Q: The target is a LysR-family transcriptional regulator from Faecalitalea cylindroides, possibly just one domain of it.

Target: MDIDRCRALIYAIDTGSLFAAAGKLNITTSGISKMMSTFEHDIGLKLLYRNRGGVISTKKCLDILPSIRQLVEQNEMCDK

Starting antibody Fv: VH: EVQLQQSGPELVKPGASVKISCKASGYAVEYLIINWMKQSPEKSLEWIGEIYMRNGETTDNQKFKAKATLTVDKSSSTAYMQLKSLTSEDSAVYYCARRNLFYWGQGTSVTVSS VL: DIVLTQSPASLAVSLGQRATISCRASESVLLDDYDALQWYQQKPGQPPKVLIYAAEVLFSGVPARFSGSGSGTDFSLNIHPVEEDDIAMYFCQQGKKLPYTFGGGTKLEIK

Co-folded model of the target and the binder:
């Protein structure tokens, strides 16, 4: 599980915007869009619906999101 | 989290204009698309249009194109809706909302009195 | 425009029982890979509060006694068990096509 992809997913969900998440991570919008698509492909789960208002979480994403948040939190503690 | 704070109630005369504000606060507000809705007494909600905070681009419901004008002030992160040539049919509560209509302002009551 | 027709217009349910509200769309609200159909609760003097999005996904902080189902053109909101706090107006909204449109609403009362 790539920690950078987990972090990007959290930002996208919390803001509702891939553009906002890209800005927070200092990467391009096309970069974060591809990162999310490859993440979904690699784990075999649809995580985000995209629409006119931005992004929203799938039900599957909501099921795993607590574990993803915990993983990112643990990683940040270890980096200290 | 982004919060939406609307301007207060308006009591206006027929034929006048009114300008309602919707101030966005929080992170990444420039990427917001602000939607406007009208809720008349005993009627369903109606979508008026949307405006992108970043560049002021709008998409309007044709039903409201002659009635409502949407603008933004980027420096204050505030969206505006101006209603013109007011009649009693314009008396309603007006809402702004964002993020697929998941988050709504508190509403602004407009009363047009004869 | 996509017309959303709710039924019933008003519903009285005993505490602890099930309330079912229907929303029928004049055309499919399927947007790529999900149904762009939301359910809202509104109490007097308050803005609408989203309960369900994508037809079936429970919004954060909403009690699990609310659930949504359906696809394409036919959708339902279920409340079970019904509690006093559920006295409100309920309406559906489609987010597939502009202009976004709303159902006419259903008033839920406790009998």
């Amino acid at each position: 599980m790539d920690i950078d992809r987990c972090r990007a997913l959290i930002y996208a969900i919390d803001t509702g915007s891939l553009f906002a998440a890209a800005g927070k991570l200092n990467i391009t919008t096309s970069g974060i869009s591809k990162m999310m698509s490859t993440f979904e492909h690699d784990i075999g789960l649809k995580l985000l619906y995209r629409n006119r208002g931005g992004v929203i979480s799938t039900k599957k994403c909501l099921d795993i999101l607590p574990s993803i948040r915990q993983l990112v939190e643990q990683n940040e503690m270890c980096d200290k | 989290e982004v919060q939406l704070q609307q301007s207060g109630p308006e009591l206006v005369k027929p034929g006048a204009s009114v300008k309602i504000s919707c101030k966005a606060s929080g992170y990444a507000v420039e990427y917001l698309i602000i939607n406007w809705m009208k809720q008349s007494p005993e009627k369903s909600l109606e979508w008026i249009g949307e405006i992108y905070m970043r560049n002021g681009e709008t998409t309007d419901n044709q039903k409201f194109k002659a009635k409502a004008t949407l603008t933004v002030d980027k420096s204050s992160s505030t969206a505006y809706m101006q209603l013109k040539s007011l009649t009693s049919e314009d008396s309603a509560v007006y809402y702004c909302a964002r993020r697929n209509l998941f988050y709504w302002g508190q509403g602004t009551s407009v009363t047009v009195s004869s | 425009d996509i017309v959303l027709t709710q039924s019933p217009a008003s519903l009285a349910v005993s505490l602890g029982q099930r309330a079912t509200i229907s929303c029928r769309a004049s055309e499919s609200v399927l947007l790529d890979d999900y149904d762009a159909l939301q359910w809202y609760q509104q109490k007097p003097g308050q803005p609408p509060k989203v309960l369900i999005y994508a037809a079936e996904v429970l919004f954060s902080g909403v009690p699990a006694r609310f659930s949504g189902s359906g696809s394409g053109t036919d959708f339902s909101l279920n409340i079970h068990p019904v509690e006093e706090d559920d006295i409100a107006m309920y309406f559906c909204q489609q987010g597939k096509k502009l202009p976004y449109t709303f159902g006419g609403g259903t008033k839920l009362e406790i009998k």

How does this design sit?

A: Structures and binding effects here are all predictions; none of these binders has been made or tested. Antibody residues are marked VH or VL and numbered sequentially along each chain; unmarked residues are the target's.

CDR-H1 lies against helical Thr15, Phe19, Ala20 and Lys24. The target loop carrying Asn51, Arg52 and Gly53 meets both chains, with VH Glu50 forming a salt bridge to Arg52. VL covers the strand residues Tyr49, Ile56 and Ser57 and reaches Lys46 and Lys59.

Q: VH Arg99, in CDR-H3, hydrogen bonds to the backbone of Ile13 and Asp14 and rests against Thr15 and Gly16. What does VH Arg99→Ser do?

A: It is expected to enhance affinity, and the variant becomes the reference. Serine sits against Gly53, while VH Arg98 gains a hydrogen bond to the Thr15 backbone. Removing the long side chain may let the loop settle differently.

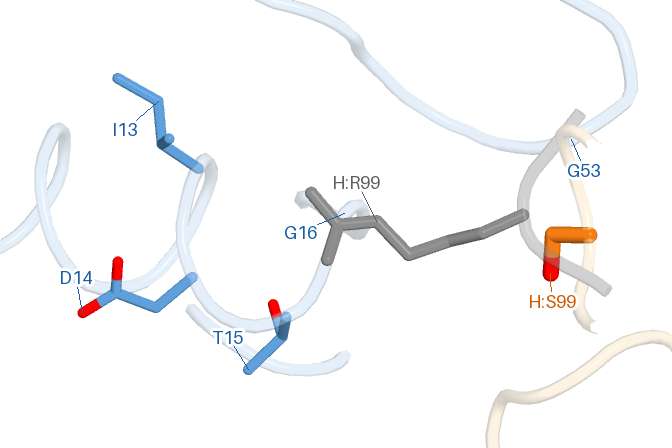
VH Arg99→Ser near Ile13 to Gly16 and Gly53, with the old side chain gray, the new one orange and target residues blue. Here and below, any dashes link polar atoms that lie close in one sampled model; the text goes by what most predictions agree on, which may be fewer bonds.

Q: VL Tyr100, in CDR-L3, only grazes Arg52. What about VL Tyr100→Glu?

A: The variant ranks worse. Glutamate finds no stable contact despite the nearby positive charge. VH Thr59 loses its hydrogen bond to Arg52 and VH Asn100 leaves Gly53, so the ring may help support neighboring residues.

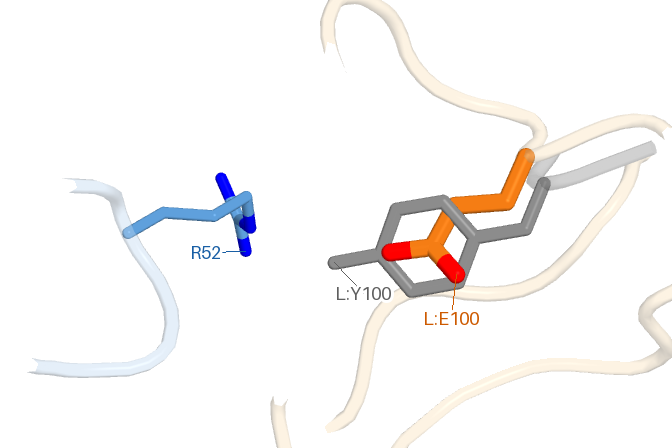
VL Tyr100→Glu beside Arg52.

Q: VH Ser99 lies against Gly53. How does VH Ser99→Thr compare?

A: It is expected to reduce affinity. Threonine still meets Gly53, as VH Ile33 now does. VH Asn100 trades Gly53 for a hydrogen bond to the Val55 backbone, and the VH Thr59 bond to Arg52 goes. The added methyl may nudge the loop into a poorer fit.

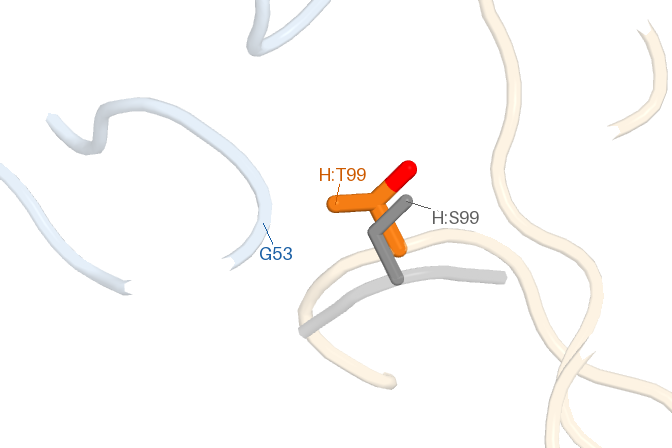
VH Ser99→Thr beside Gly53.

Q: VH Asn100 hydrogen bonds to Asn51 and touches Gly53 and Ile56. And VH Asn100→Phe?

A: That ranks worse. The ring spreads over Asn51, Gly54, Val55 and Ile56 but cannot keep the hydrogen bond, and the VH Thr59 and VH Ser99 contacts disappear. Extra packing, including VH Tyr27 on Tyr11, apparently does not replace a polar partner for Asn51.

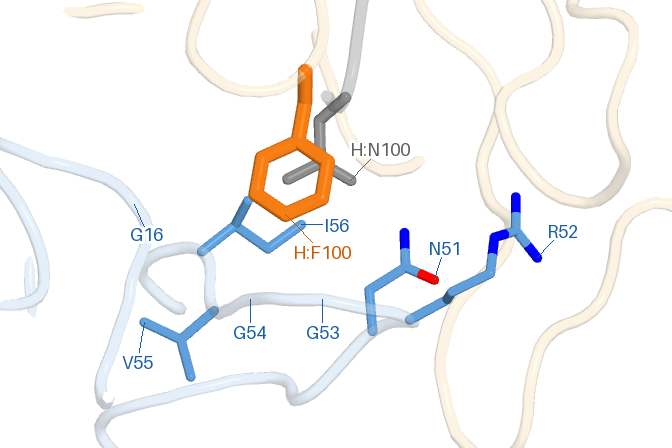
VH Asn100→Phe among Asn51, Gly53, Gly54, Val55 and Ile56.

Q: The framework residue VL Tyr53 covers Ile56 and Ser57 and hydrogen bonds to the Ser57 backbone. What happens with VL Tyr53→Phe?

A: It ranks far worse, and the antibody can no longer be placed reliably. Only the hydroxyl is removed, which suggests that its bond to the strand backbone anchors the complex.

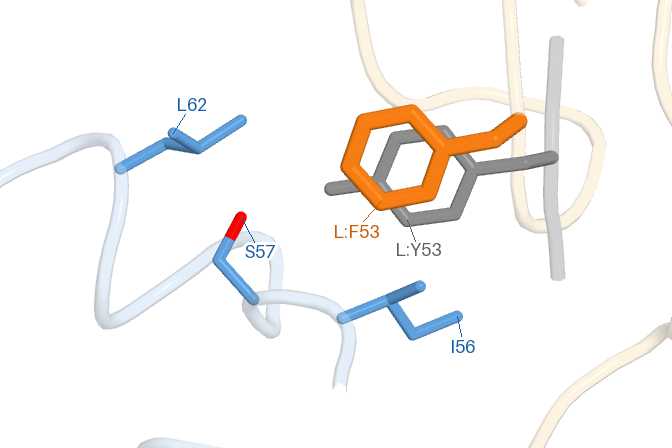
VL Tyr53→Phe near Ile56, Ser57 and Leu62.

Q: Consider VH Tyr27→Phe, VH Ser99→His and VH Asn100→Gln together. The tyrosine touches Thr15 and Lys24, the serine Gly53, and the asparagine Asn51, Gly53 and Ile56.

A: The combination is expected to enhance affinity and becomes the reference. VH Phe27 adds Tyr11, VH His99 rests on Gly16, and VH Gln100 keeps the Asn51 hydrogen bond while adding one to the Val55 backbone. VH Ala28 and VH Glu30 engage Lys24, the latter through a salt bridge, and VH Arg54 meets Phe19. Broader coverage of the helices may outweigh lost contacts to Arg52, Tyr49 and the Thr15 backbone, though no single mutation can be credited.

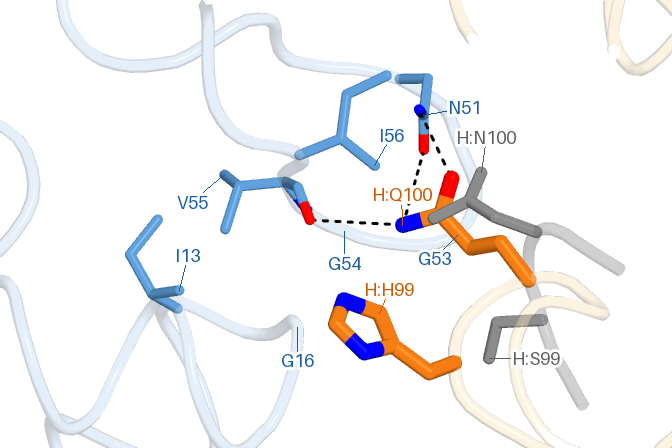
VH Ser99→His and VH Asn100→Gln near Gly16, Asn51, Gly53 and Val55.

Q: VH Ala28 touches Lys24, and VH Gln100 bonds to Asn51 and Val55. What comes of VH Ala28→Asp with VH Gln100→Thr?

A: A large reduction in affinity is expected. Aspartate meets Thr15 and pairs with Lys24, but VH Glu30 loses that salt bridge and VH Phe27 leaves Tyr11 and Thr15. Threonine only brushes Asn51 and Gly53. The variant seems to swap one salt bridge for another while giving up hydrogen bonds.

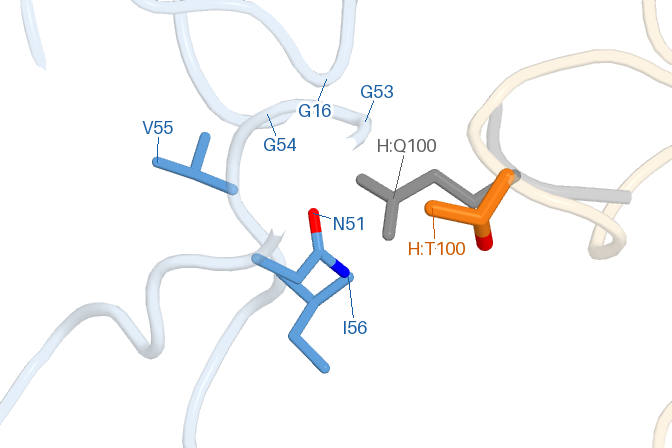
VH Gln100→Thr near Asn51, Gly53 and Val55.

Q: VH His99 rests on Gly16, while VL Tyr34 lies against Tyr49 and Ile56 and hydrogen bonds to Asn51. How about VH His99→Arg with VL Tyr34→Phe?

A: This ranks far worse, with no dependable binding pose. The starting design accommodates VH Arg99, so the missing hydroxyl is a plausible cause, but the mutations are not separated.

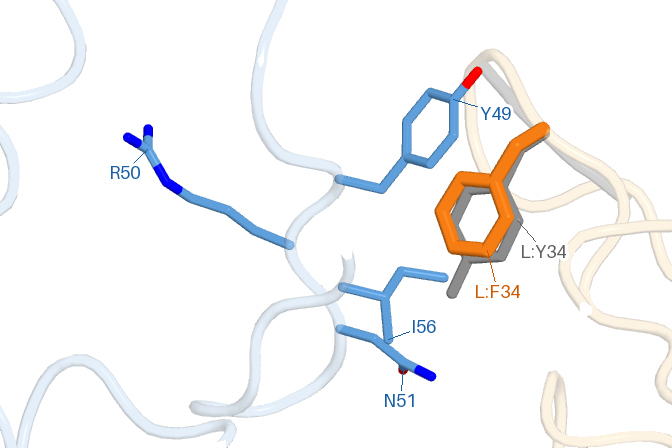
VL Tyr34→Phe near Tyr49, Asn51 and Ile56.

Q: VH Arg54 touches Phe19, VL Leu31 touches Asn51, and VL Asp33 lies on Tyr49 and forms a salt bridge with Lys46. What of VH Arg54→Tyr, VL Leu31→Lys and VL Asp33→Asn?

A: Together they are expected to reduce affinity greatly. Tyrosine and lysine keep their predecessors' partners, but asparagine hardly reaches Lys46 or Tyr49, and VL Tyr53 loses a contact with Leu62. The broken salt bridge is a likely contributor.

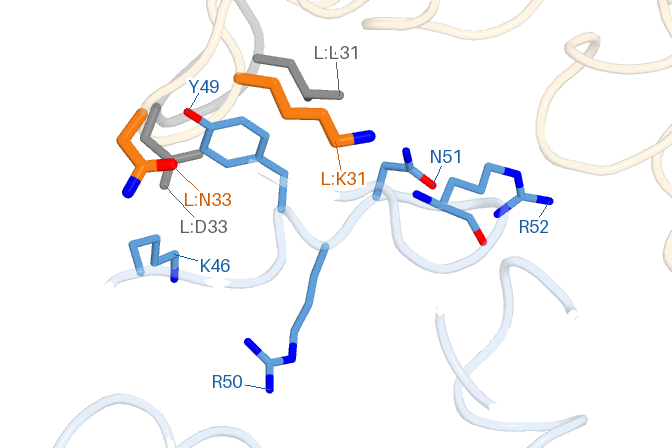
VL Leu31→Lys and VL Asp33→Asn near Lys46, Tyr49 and Asn51.

Q: In CDR-H1, VH Glu30 pairs with Lys24 and VH Tyr31 covers Phe19 and Ala20. What do VH Glu30→Thr and VH Tyr31→Thr do?

A: The variant ranks far worse. The pose shifts, VH Thr30 has no lasting contact, and other contacts to Tyr11, Lys24 and Asn51 drop out. VH Thr31 still meets Phe19 and Ala20, but losing both charge and ring probably loosens the hold on this helix.

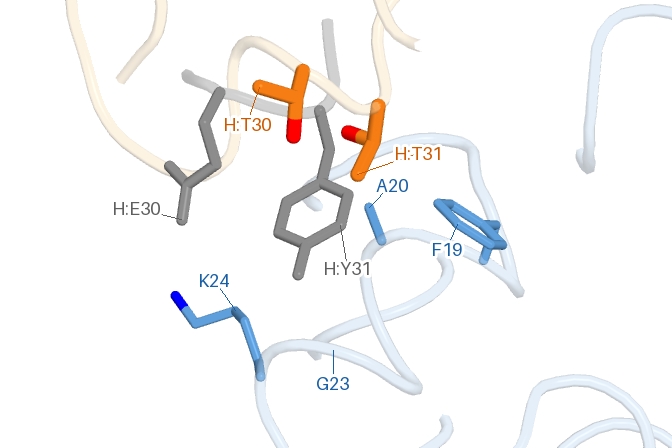
VH Glu30→Thr and VH Tyr31→Thr near Phe19, Ala20 and Lys24.

Q: VL Ala54 skims Tyr49, and VL Leu98 lies against Arg52. How do VL Ala54→His and VL Leu98→Lys fare?

A: They rank far worse, and no trustworthy pose emerges. Histidine might crowd Tyr49, or lysine might repel Arg52; the predictions cannot say which, if either.

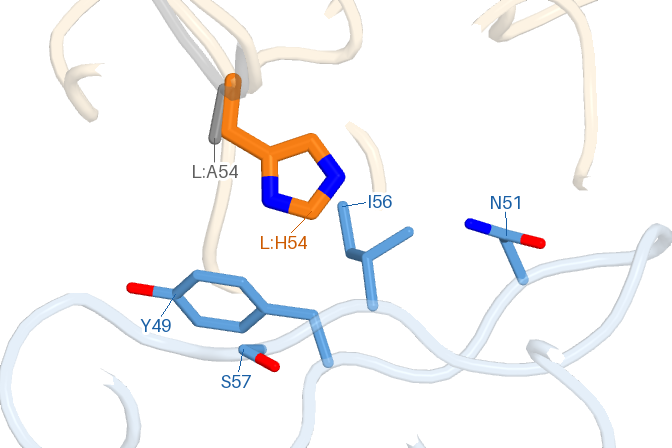
VL Ala54→His, laid onto the reference pose, near Tyr49, Asn51, Ile56 and Ser57.

Q: And VL Asp33→Asn alone, at the residue that touches Tyr49 and pairs with Lys46?

A: Expected affinity is sharply reduced. Asparagine stays against Tyr49, but the salt bridge is gone. The two side chains are nearly the same shape, so the negative charge appears to be what matters.

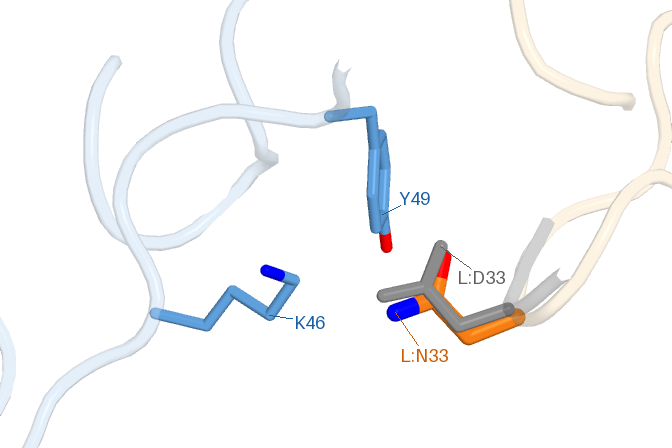
VL Asp33→Asn beside Lys46 and Tyr49.

Q: VH His99 touches Gly16, and VH Gln100 engages Asn51, Gly53 and Val55. What about VH His99→Asn with VH Gln100→Asn?

A: The pair ranks far worse. VH Asn99 hydrogen bonds to the Asp14 and Thr15 backbone, and VH Asn100 keeps the bonds to Asn51 and Val55. However, VH Ala28 and VH Glu30 both lose Lys24, so the local gains may come at the expense of CDR-H1.

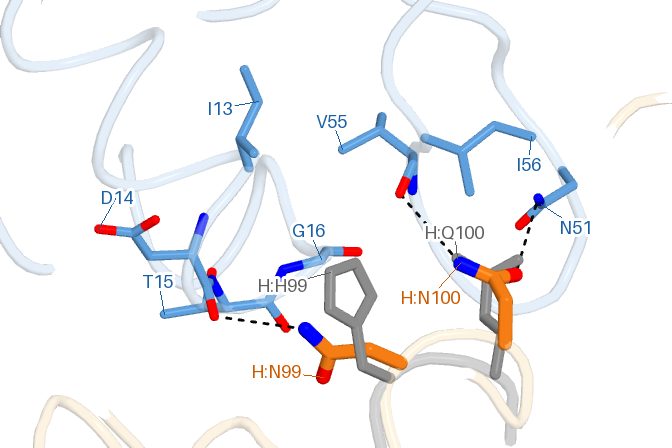
VH His99→Asn and VH Gln100→Asn near Asp14, Thr15, Asn51 and Val55.

Q: VH Tyr31 covers Phe19 and Ala20, and VH Ile33 touches Gly53. What follows from VH Tyr31→Ser and VH Ile33→Val?

A: They are expected to reduce affinity. Serine keeps only Ala20, valine makes no consistent contact, and CDR-H1 lets go of Tyr11 and the VH Glu30 salt bridge. The smaller side chains probably leave this surface underfilled.

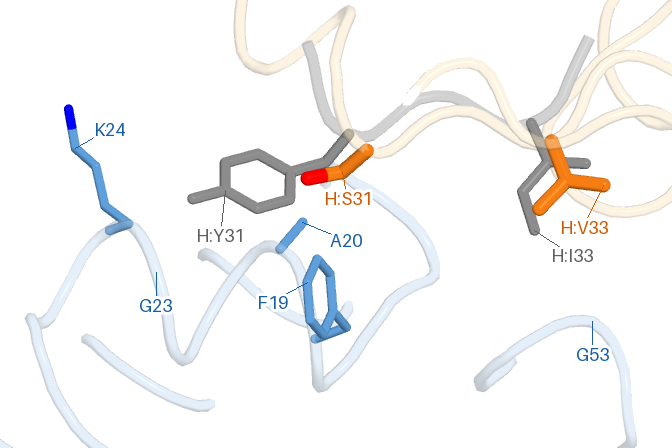
VH Tyr31→Ser and VH Ile33→Val near Phe19, Ala20 and Gly53.

Q: VH Phe102 rests on Ile56. VL Tyr53 touches Ile56, Ser57 and Leu62 and bonds to the Ser57 backbone. How do VH Phe102→Tyr and VL Tyr53→Trp compare?

A: They rank far worse, leaving the binding pose uncertain. Both enlarge rings around Ile56, and tryptophan lacks the tyrosine hydroxyl, so crowding or a lost hydrogen bond could be responsible.

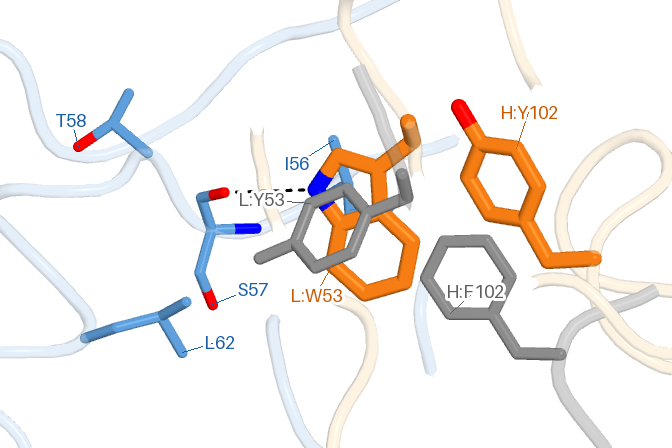
VH Phe102→Tyr and VL Tyr53→Trp around Ile56, Ser57 and Leu62.

Q: In CDR-L1, VL Leu31 touches Asn51, while VL Asp32 has no regular partner. What about VL Leu31→Asp with VL Asp32→Lys?

A: This variant ranks better and becomes the reference. Aspartate only grazes Asn51, and lysine only grazes Arg50. VL Tyr100 gains a hydrogen bond to Arg52, while VH Gln100 loses its bond to Val55. The benefit may be indirect, since the new side chains' own contacts do not explain it.

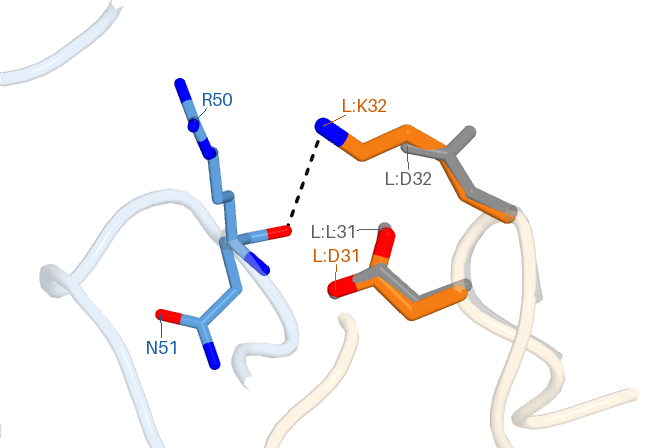
VL Leu31→Asp and VL Asp32→Lys near Arg50 and Asn51.

Q: VH Arg98 brushes Asp14, VH Gln100 touches Gly53 and bonds to Asn51, and VL Tyr100 bonds to Arg52. What happens with VH Arg98→His, VH Gln100→Glu and VL Tyr100→Ser?

A: They are expected to reduce affinity substantially. Histidine and serine have no stable target contact, while glutamate keeps the Asn51 bond and meets Ile56. VH His99 gains a bond to the Gly53 backbone. Losing the Arg52 bond or placing a charge within the interface could account for the result.

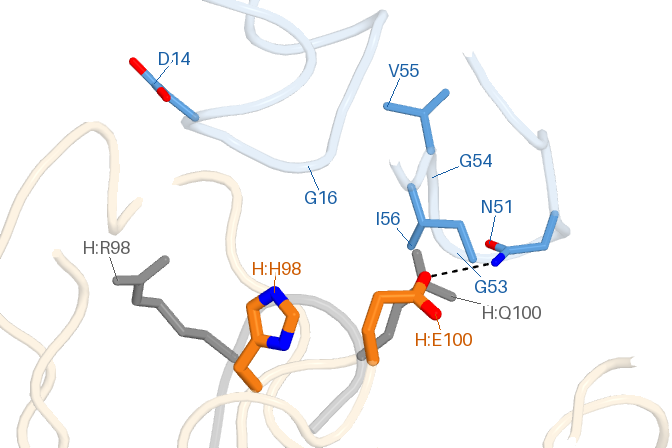
VH Arg98→His and VH Gln100→Glu near Asp14, Asn51, Gly53 and Ile56.

Q: What does VH Gln100→Leu do alone, where glutamine meets Gly53 and hydrogen bonds to Asn51?

A: It ranks far worse. Leucine stays against Gly53 and VH Tyr31 picks up Gly23, but the Asn51 bond is lost. As with phenylalanine, a nonpolar side chain seems to leave Asn51 short of a partner.

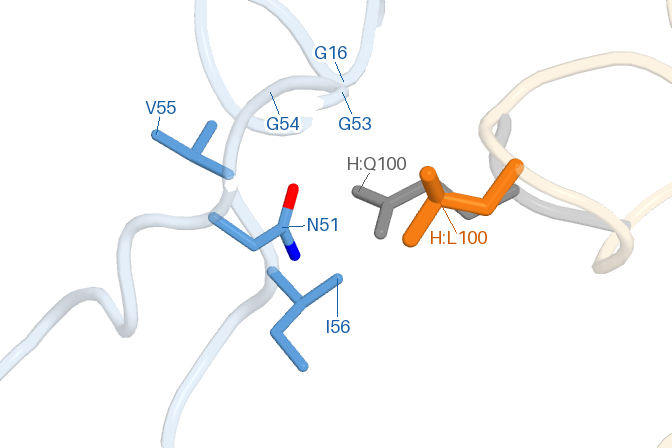
VH Gln100→Leu near Asn51 and Gly53.

Q: Which design comes out best overall?

A: The reference carrying VH Tyr27→Phe, VH Arg99→His, VH Asn100→Gln, VL Leu31→Asp and VL Asp32→Lys. It ranks far better than the start, with a confidently predicted interface.

Final design: VH: EVQLQQSGPELVKPGASVKISCKASGFAVEYLIINWMKQSPEKSLEWIGEIYMRNGETTDNQKFKAKATLTVDKSSSTAYMQLKSLTSEDSAVYYCARHQLFYWGQGTSVTVSS VL: DIVLTQSPASLAVSLGQRATISCRASESVLDKDYDALQWYQQKPGQPPKVLIYAAEVLFSGVPARFSGSGSGTDFSLNIHPVEEDDIAMYFCQQGKKLPYTFGGGTKLEIK

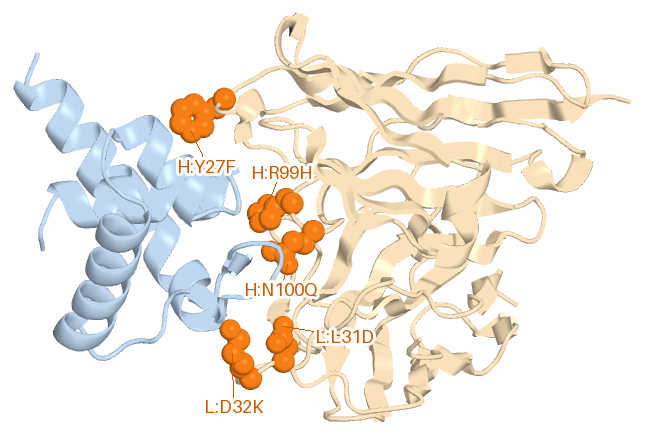
The whole final complex, with the target pale blue, the binder pale orange and side chains that differ from the start as orange spheres.

Q: What does this target want from a binder?

A: Most clearly, the predictions favor a tyrosine at VL 53 bonding to the Ser57 backbone, a negative charge at VL 33 facing Lys46, and an amide at VH 100 bonding to Asn51. Around Arg52, they favor keeping VL Tyr100; VH Glu50 also pairs there, though it is never varied.

With less certainty, because these positions change only in combinations, they favor aromatic rings at VH 27 and VH 31 against the helices, VH Glu30 opposite Lys24, VH His99 on Gly16, VL Tyr34 bonding to Asn51, VH Phe102 on Ile56, and VL Leu98 against Arg52.

They disfavor removing hydrogen-bonding hydroxyls, neutralizing the Lys46 salt bridge, putting a nonpolar residue at VH 100, shrinking CDR-H1 side chains and enlarging both rings around Ile56. A new contact is a poor guide by itself, since several variants gain one while losing their hold elsewhere.